Side-chain changes in a minibinder against a bacterial methyltransferase

The site on bacterial 5-methyltetrahydrofolate:corrinoid/iron-sulfur protein co-methyltransferase posed a problem of mixed chemistry: a binder had to cover nonpolar surface without stranding the charged and hydrogen-bonding groups beside it. All structures and binding outcomes below were computed, and none was measured.

Target sequence: MKLVGENMNVMSKTLGPAMRERDAGPIRKMAENIASKNVDFIDINLGPARKQGAEMMEWVVKTVNEVTDIPLFLDTSNVEAMEAGLKVVKRDKGKPVINSVSARPERMEALFPLAKTYEAGVVALLLGVDGIPRDENERGILWSELMVKCTEFELAPQDVYVDPIVLPVNTQQNQVQGCTNFMMMFRDIAPGYSSTCGLSNISNGAPEHLRPILNQTYSVILNHLGMESAIVDAFDADLTAFARGGKAEIRDLILKAVNGEDIDTASLSKDMLDYVKTAKLLLGQSLYSDSWLEL

Starting 74-residue binder: MSELLIDLYENLDDLDDDDVEQFAEYIEENFPQFFNDGDDEDSDDGFEDLVSVDDDDAYTLKDWIELYRDRGYF

The two are predicted to dock like this:
């Protein structure tokens, strides 16, 4: 699985002030730290950036590119800031990626022309005018709408990252099934297309010490179903290990749960049992409770 | 938590500093990885400075709520 580091974010108490004050030190330090984790991309998230967003994106992109050639996701709702980043981003190791284009007409009209003009990839976010899709079928309808635009603007399928929207398991377990079920169809309905998600969203609102096992387990499930990339905490070393083919014994147990195979849980260590219980929770085989590992 | 974001979204024109504080708590609970990114242990710096109710500021609570709606957080 390709990794997109999520940590270059304006909401950071350290990085946000640095971005606004044009203080390069904290930005360079974070870029170096993310790069040391061998991620495939870095997401540069400036949020809404309504005022002076173009100047800020240009400055942040140049500052990050001074310390790493890792390709960038450009992550803002501000179209002028998006274009400003696209004009200056390094391309030596791959295309920049627009994060994101949803199925809202105004977003598609503003951003697909930029993707074509600047030869950029796109995150195709499965969200429309009616808000969050209810299930895998509504996700499929939104994908068909976005795919028409991707074809119209002649985007290569491998440069389009379909994002089915990962939602928190603690409050929206049915939505986790909607995302999972969409990914079960992905290879058939999106042949040759890439994929991504905000993986950390799976564990929003869960106890902080239990968030890593949720993120790691769902990354394994989604990758098995065809998810090729995820936007992740670059500093979760166990998640990186799973993404790079490590922890194969635990991965194989998770996949047994996905396939409905019997697992002799009495023979498992606590650690392995916890991953099996977490896989079953994420698959909807038990109802969410903050104590799911103690049952 | 989705109830907080829905309530803020329904009241975009009447947001105040108490709403900024509630949003800050939501973000710290849901995105702690963005708050543990350095050596800063006394960590009320910067977030309330990042989010304002003043329409003249670059980063308003209204703009953040609209972005979260448009990205499918609620």
């Amino acid at each position: 699985m390709k990794l997109v580091g999520e940590n270059m974010n304006v909401m950071s108490k350290t990085l946000g002030p640095a971005m606004r004050e044009r203080d390069a030190g904290p930005i360079r330090k974070m870029a170096e730290n993310i790069a040391s984790k061998n991620v495939d991309f870095i997401d540069i998230n400036l949020g809404p950036a309504r005022k002076q967003g173009a100047e800020m994106m240009e400055w942040v992109v140049k500052t990050v590119n001074e310390v790493t050639d890792i390709p960038l996701f450009l992550d803002t709702s501000n179209v002028e800031a998006m274009e400003a980043g696209l004009k200056v981003v390094k391309r030596d190791k791959g295309k920049p990626v627009i994060n994101s284009v949803s199925a809202r007409p105004e977003r598609m009209e503003a951003l697909f022309p930029l993707a074509k003009t600047y030869e950029a990839g796109v995150v195709a976010l499965l969200l429309g005018v009616d808000g969050i899709p209810r299930d895998e079928n509504e996700r499929g309808i939104l994908w068909s709408e976005l795919m028409v635009k991707c074809t119209e603007f002649e985007l290569a399928p491998q440069d389009v990252y379909v994002d089915p929207i990962v939602l928190p398991v603690n409050t929206q377990q049915n939505q986790v099934q909607g995302c999972t079920n969409f990914m079960m169809m992905f290879r058939d309905i999106a042949p040759g297309y890439s994929s991504t998600c905000g993986l950390s969203n799976i564990s929003n609102g869960a106890p902080e010490h239990l968030r890593p096992i949720l993120n790691q387990t769902y990354s394994v499930i989604l990758n098995h179903l065809g998810m090729e990339s995820a936007i992740v905490d670059a500093f979760d070393a166990d998640l990186t290990a799973f993404a790079r083919g490590g922890k194969a014994e635990i991965r194989d147990l998770i996949l047994k749960a996905v396939n409905g195979e019997d697992i002799d849980t009495a023979s498992l260590s606590k650690d392995m049992l916890d991953y099996v219980k977490t896989a079953k929770l994420l698959l909807g085989q038990s109802l969410y409770s903050d104590s799911w590992l103690e049952l | 938590m989705s109830e907080l974001l829905i309530d803020l979204y329904e009241n975009l024109d009447d947001l105040d500093d108490d709403d900024v504080e509630q949003f800050a708590e939501y973000i710290e609970e849901n995105f702690p990885q963005f708050f543990n990114d350095g050596d800063d242990e006394d960590s009320d710096d910067g977030f309330e400075d990042l989010v304002s109710v003043d329409d003249d500021d670059a980063y308003t609570l209204k703009d953040w709520i609209e972005l979260y709606r448009d990205r499918g957080y609620f």

Each mutant of the binder was made from, and compared with, the best design so far, termed the parent.

In p.Asn36Tyr + p.Tyr68Gln, the original residues had only grazed target Glu208 and Met11, respectively. The mutant was predicted to bind far less avidly than the parent. It could not be placed reliably on the target, so contacts offered no explanation.

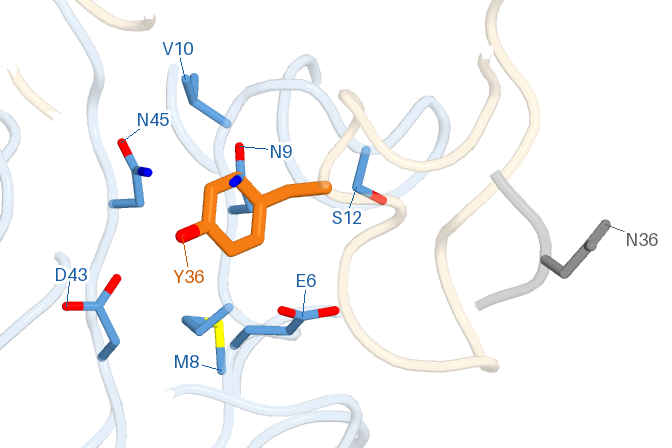
The p.Asn36Tyr mutation, overlaid on the parent's pose near target Glu6, Asn9 and Ser12, with the old side chain gray, the new orange and target residues blue. Each close-up shows one of several predicted models, with close polar atoms joined by dashes; the description keeps to bonds found in a majority of the models.

Before p.Asp39Phe + p.Leu67Tyr, loop residue Asp39 had brushed target Lys29, and Leu67 in helix 3 had rested on target Gly47 and Pro48. Modelled binding went up, and this mutant became the parent. Phe39 covered target Thr14, Leu15, Pro26, Lys29 and Met30, while Tyr67 kept the old packing and hydrogen-bonded to target Asn45 and Asp75. Nonpolar burial, a well-placed hydroxyl or both may have helped.

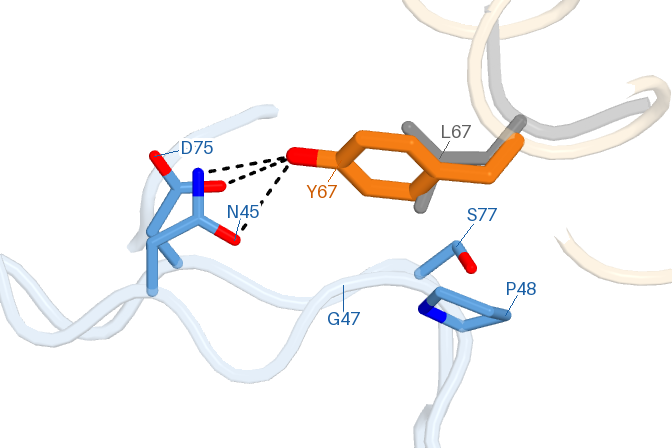
The p.Leu67Tyr mutation with target Asn45, Gly47, Pro48, Asp75 and Ser77.

In p.Asp37Tyr + p.Arg71Gln, loop residue Asp37 had hydrogen-bonded to target Ser12, and Arg71 in helix 3 had formed a salt bridge with target Asp75 and hydrogen bonds with Asn99. Predicted affinity went down. Tyr37 reached target Asn7 and Asp233, but this probably could not compensate for the shorter, neutral Gln71 losing arginine's interactions.

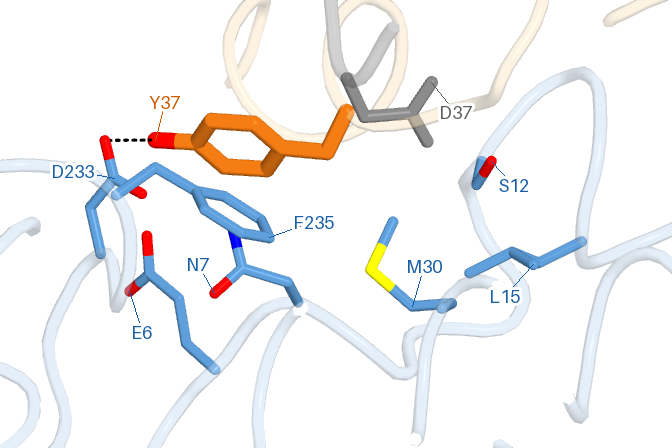
The p.Asp37Tyr mutation with target Asn7, Ser12, Met30 and Asp233.

Before p.Phe35Val + p.Phe39Tyr + p.Arg69Lys, loop residue Phe35 had lain against target Lys13, Phe39 had covered the target's Leu15 patch, and Arg69 in helix 3 had skimmed target Leu127. Computed binding improved, and all three mutations were carried forward. Val35 added a backbone hydrogen bond to target Lys13, which binder Asn36 and Leu50 also engaged. Tyr39 largely left its patch and Lys69 stayed peripheral, so a better loop fit around target Lys13 plausibly outweighed the lost packing.

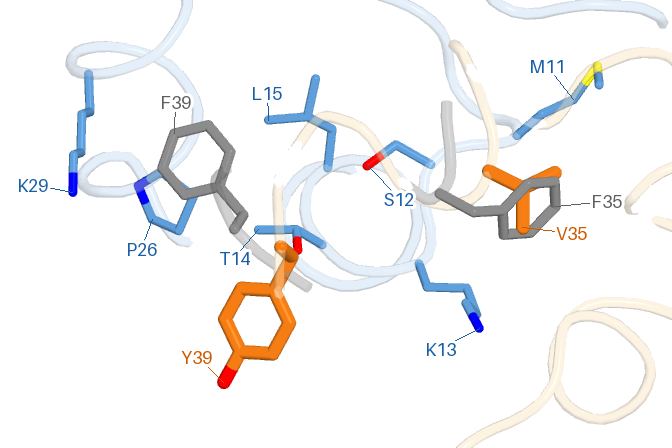
The p.Phe35Val + p.Phe39Tyr mutations with target Lys13, Thr14, Leu15 and Lys29.

In p.Leu50Val + p.Tyr67Asp + p.Asp70Glu, loop residue Leu50 had touched target Lys13, Pro17 and Arg20. In helix 3, Tyr67 had bonded to target Asn45 and Asp75, and Asp70 had paired with target Arg104. The mutant was expected to bind far less avidly than the parent. Glu70 added a salt bridge to target Arg107, but Val50 withdrew, and Asp67 exchanged tyrosine's hydrogen bonds for bonding to target Ser77. Shorter reach and a carboxylate near target Asp75 were possible costs.

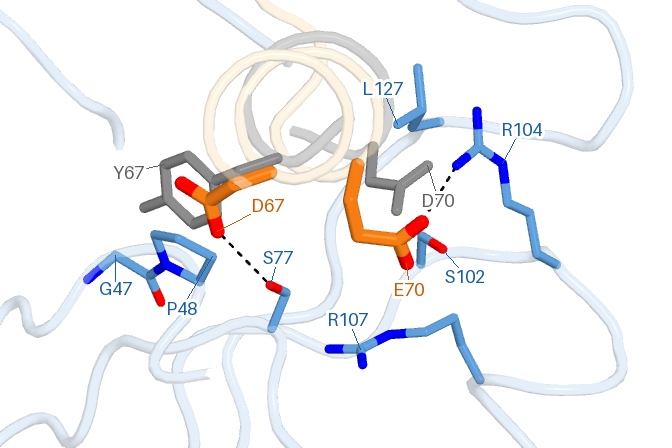
The p.Tyr67Asp + p.Asp70Glu mutations with target Pro48, Ser77, Arg104 and Arg107.

The loop mutations p.Phe31Ser + p.Asp45Gln replaced a ring lying against target Met11 and Asn204 and an aspartate whose backbone bonded to target Lys13. Modelled binding fell sharply. Gln45 bonded to the backbone of target Met11, but Ser31 made no lasting contact, and binder Ile27 also left that methionine. Reduced nonpolar cover seemed the likely cause.

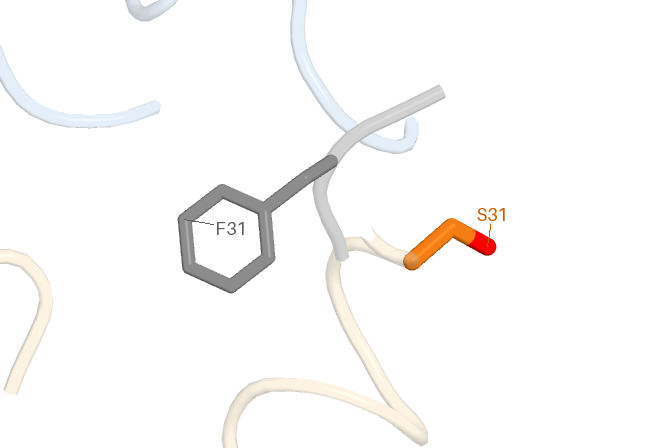
The p.Phe31Ser mutation, with the parent overlaid on the mutant's pose and no target residue near enough to draw.

In p.Phe34Met + p.Asp70Glu, loop residue Phe34 had rested on target Glu6, Asn9 and Met11, and Asp70 had paired with target Arg104. Predicted affinity dropped steeply. No dependable complex emerged, leaving the cause unresolved, although flexible methionine may have been a poor substitute for a rigid ring.

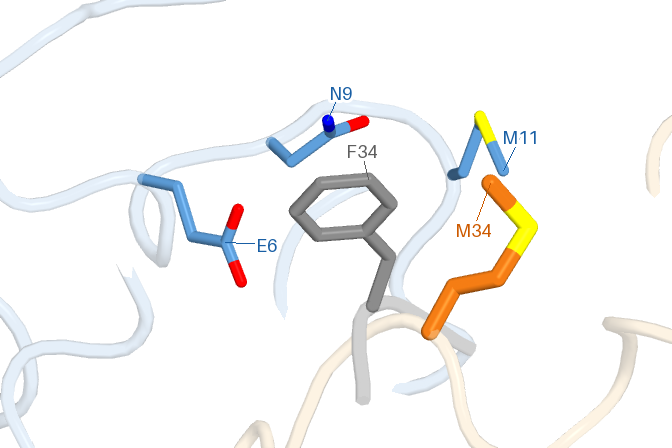
The p.Phe34Met mutation, overlaid on the parent's pose near target Glu6, Asn9 and Met11.

Before p.Tyr39Phe + p.Tyr68Phe, the tyrosines had scarcely reached target Thr14 and Met11, respectively. Computed binding improved, giving a new parent. Phe39 again covered target Thr14, Leu15, Lys29 and Met30, and Phe68 in helix 3 settled against target Met11. Without hydroxyls to desolvate, both rings were presumably easier to bury.

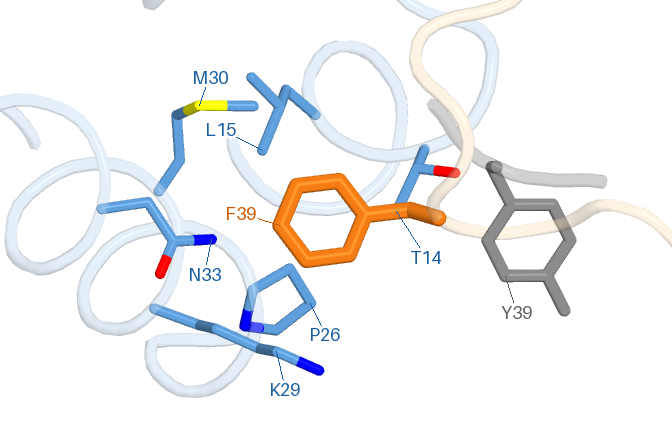
The p.Tyr39Phe mutation with target Thr14, Leu15, Lys29 and Met30.

In p.Val35Ser + p.Tyr59Ile, Val35 had held target Lys13, while loop residue Tyr59 had contacted target Val10, Arg20, Pro48 and Ala49 and bonded to the Leu46 backbone. The mutant was predicted to bind much less avidly than the parent. Ser35 lost the backbone bond, and Ile59 retained only target Pro48. Isoleucine lacked both ring and hydroxyl, and both loops probably lost anchorage.

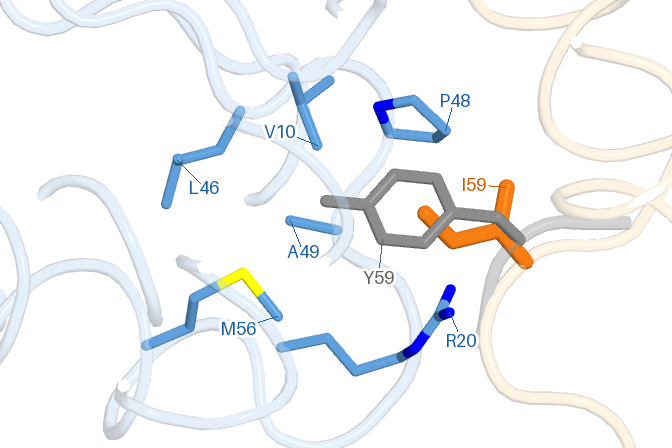
The p.Tyr59Ile mutation with target Val10, Arg20, Leu46 and Pro48.

Before p.Asp45Gln + p.Trp64Ile, the Asp45 backbone had bonded to target Lys13, and Trp64 in helix 3 had spanned target Val10, Met11, Gly47 and Pro48. Modelled binding went down. Both replacements made only marginal contact, and binder Asn30 lost its hold around target Asn204. Isoleucine was probably too small to bridge the two target loops.

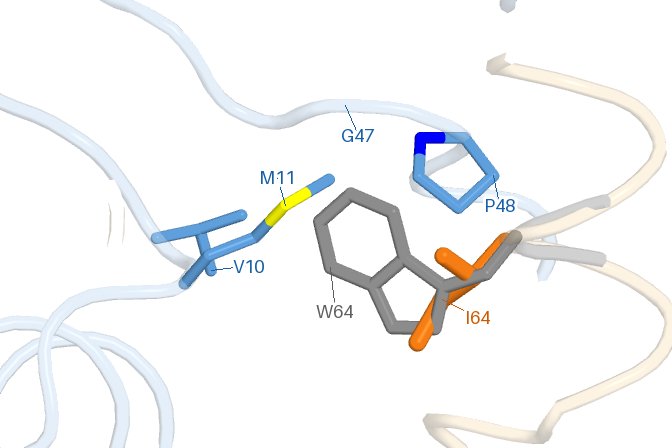
The p.Trp64Ile mutation with target Val10, Met11, Gly47 and Pro48.

The p.Phe39Ala + p.Phe68Tyr mutant altered the rings on the target's Leu15 patch and Met11. Predicted affinity declined. Ala39 reached only target Thr14, and Tyr68 again hardly met target Met11, consistent with a benefit from nonpolar burial at one or both positions.

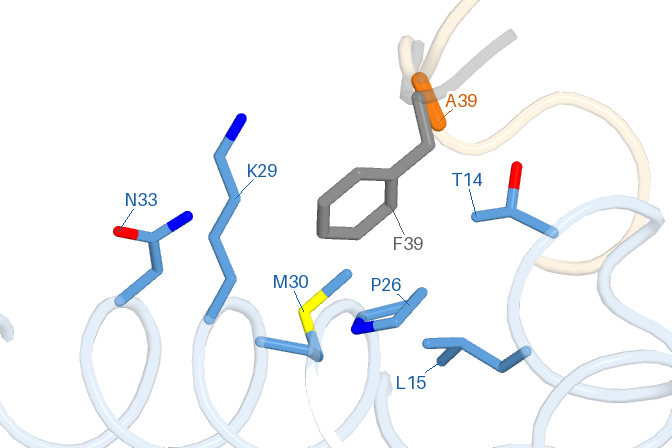
The p.Phe39Ala mutation with target Thr14, Leu15, Lys29 and Met30.

In p.Phe31Ser + p.Phe39Asp + p.Asp40Ser, Phe31 had contacted target Met11 and Asn204, Phe39 had covered the target's Leu15 patch, and neighboring Asp40 had grazed target Thr14. Computed binding suffered greatly. None of the replacements made firm contact, suggesting that small polar groups could not stand in for the rings.

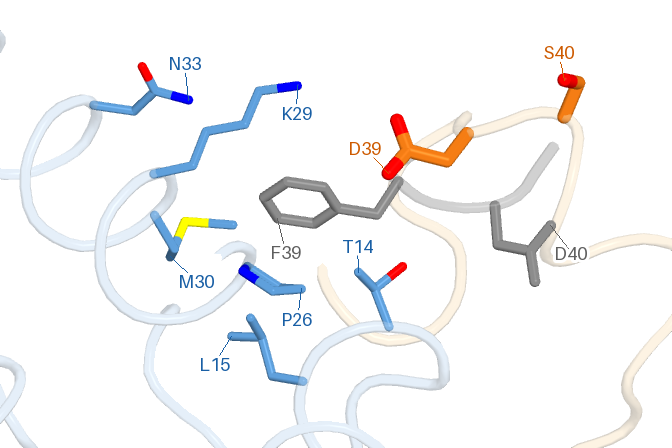
The p.Phe39Asp + p.Asp40Ser mutations with target Thr14, Leu15, Lys29 and Met30.

Before p.Phe39Leu + p.Trp64Phe, Phe39 had occupied that same patch, and Trp64 had bridged the target's Met11 and Pro48 loops. The mutant was expected to bind less avidly than the parent. Leu39 still covered the patch, but Phe64 lost target Gly47 and binder Phe31 left target Met11, making the smaller ring at 64 the likelier cause.

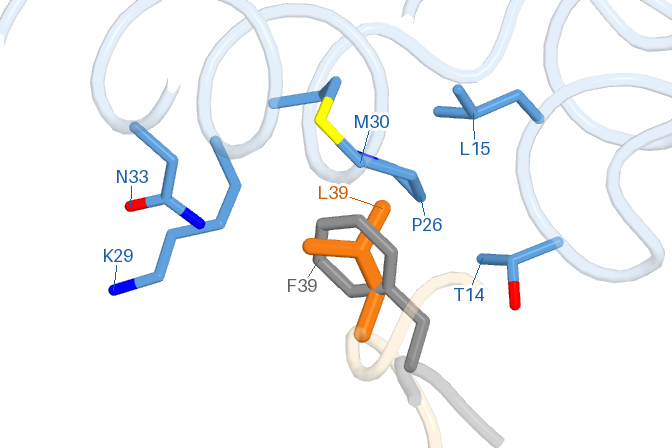
The p.Phe39Leu mutation with target Thr14, Leu15, Pro26, Lys29 and Met30.

In p.Asp37Phe + p.Asp45Asn, the aspartates had hydrogen-bonded to target Ser12 and Lys13, respectively. Modelled binding stayed about level, and the parent was retained. Both replacements bonded to those partners through their backbones. Phe37 gained target Met30 and Phe235, perhaps offsetting packing lost by binder Phe39.

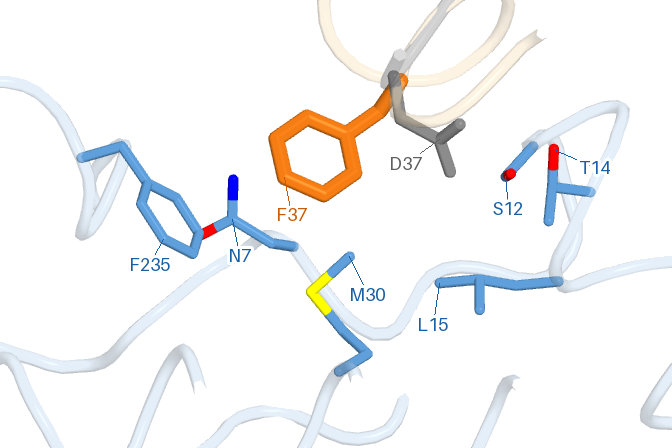
The p.Asp37Phe mutation with target Ser12, Met30 and Phe235.

Before p.Asp37Arg + p.Phe47Trp, Asp37 had bonded to target Ser12, and loop residue Phe47 had touched target Met11. Predicted affinity stayed about the same, and the parent was kept. Arg37 formed a salt bridge with target Asp233, while Trp47 retained target Met11 and bonded to its backbone. Desolvation may have cancelled the value of these polar contacts.

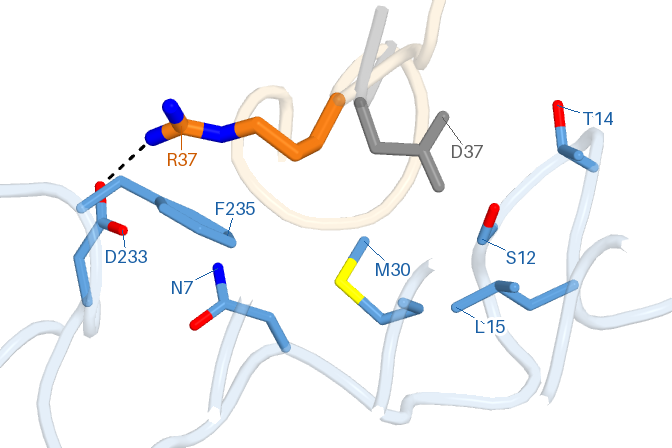
The p.Asp37Arg mutation with target Ser12, Asp233 and Phe235.

The best design carried p.Phe35Val + p.Asp39Phe + p.Leu67Tyr + p.Tyr68Phe + p.Arg69Lys. It was predicted to bind far better than the starting binder, with a confidently modelled interface.

Final sequence: MSELLIDLYENLDDLDDDDVEQFAEYIEENFPQFVNDGFDEDSDDGFEDLVSVDDDDAYTLKDWIEYFKDRGYF

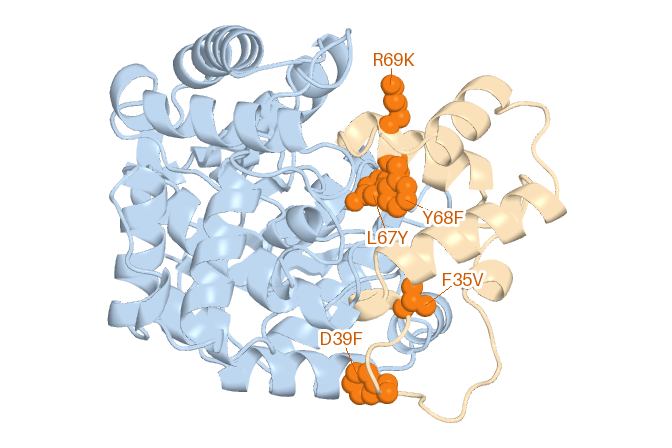
The final complex, with the target pale blue, the binder pale orange and side chains differing from the start as orange spheres.

Because mutations always came in groups, individual preferences remained inferences. The predictions favored surrounding target Met11 with nonpolar binder residues, including rings at 31, 34, 47 and 68, with Trp64 and Tyr59 extending to target Pro48. They favored phenylalanine at binder position 39 for the target's Leu15 patch, and Val35 beside target Lys13. Toward target Asn45, Asp75 and Asn99, they favored the long hydrogen-bond donors Tyr67 and Arg71. Binder position 37 tolerated phenylalanine or arginine, and 47 tryptophan, without evident gain. The predictions disfavored combinations that shrank or removed the rings at 31, 34, 59, 64 or 67, placed small residues at 39, shortened Leu50 or neutralized Arg71.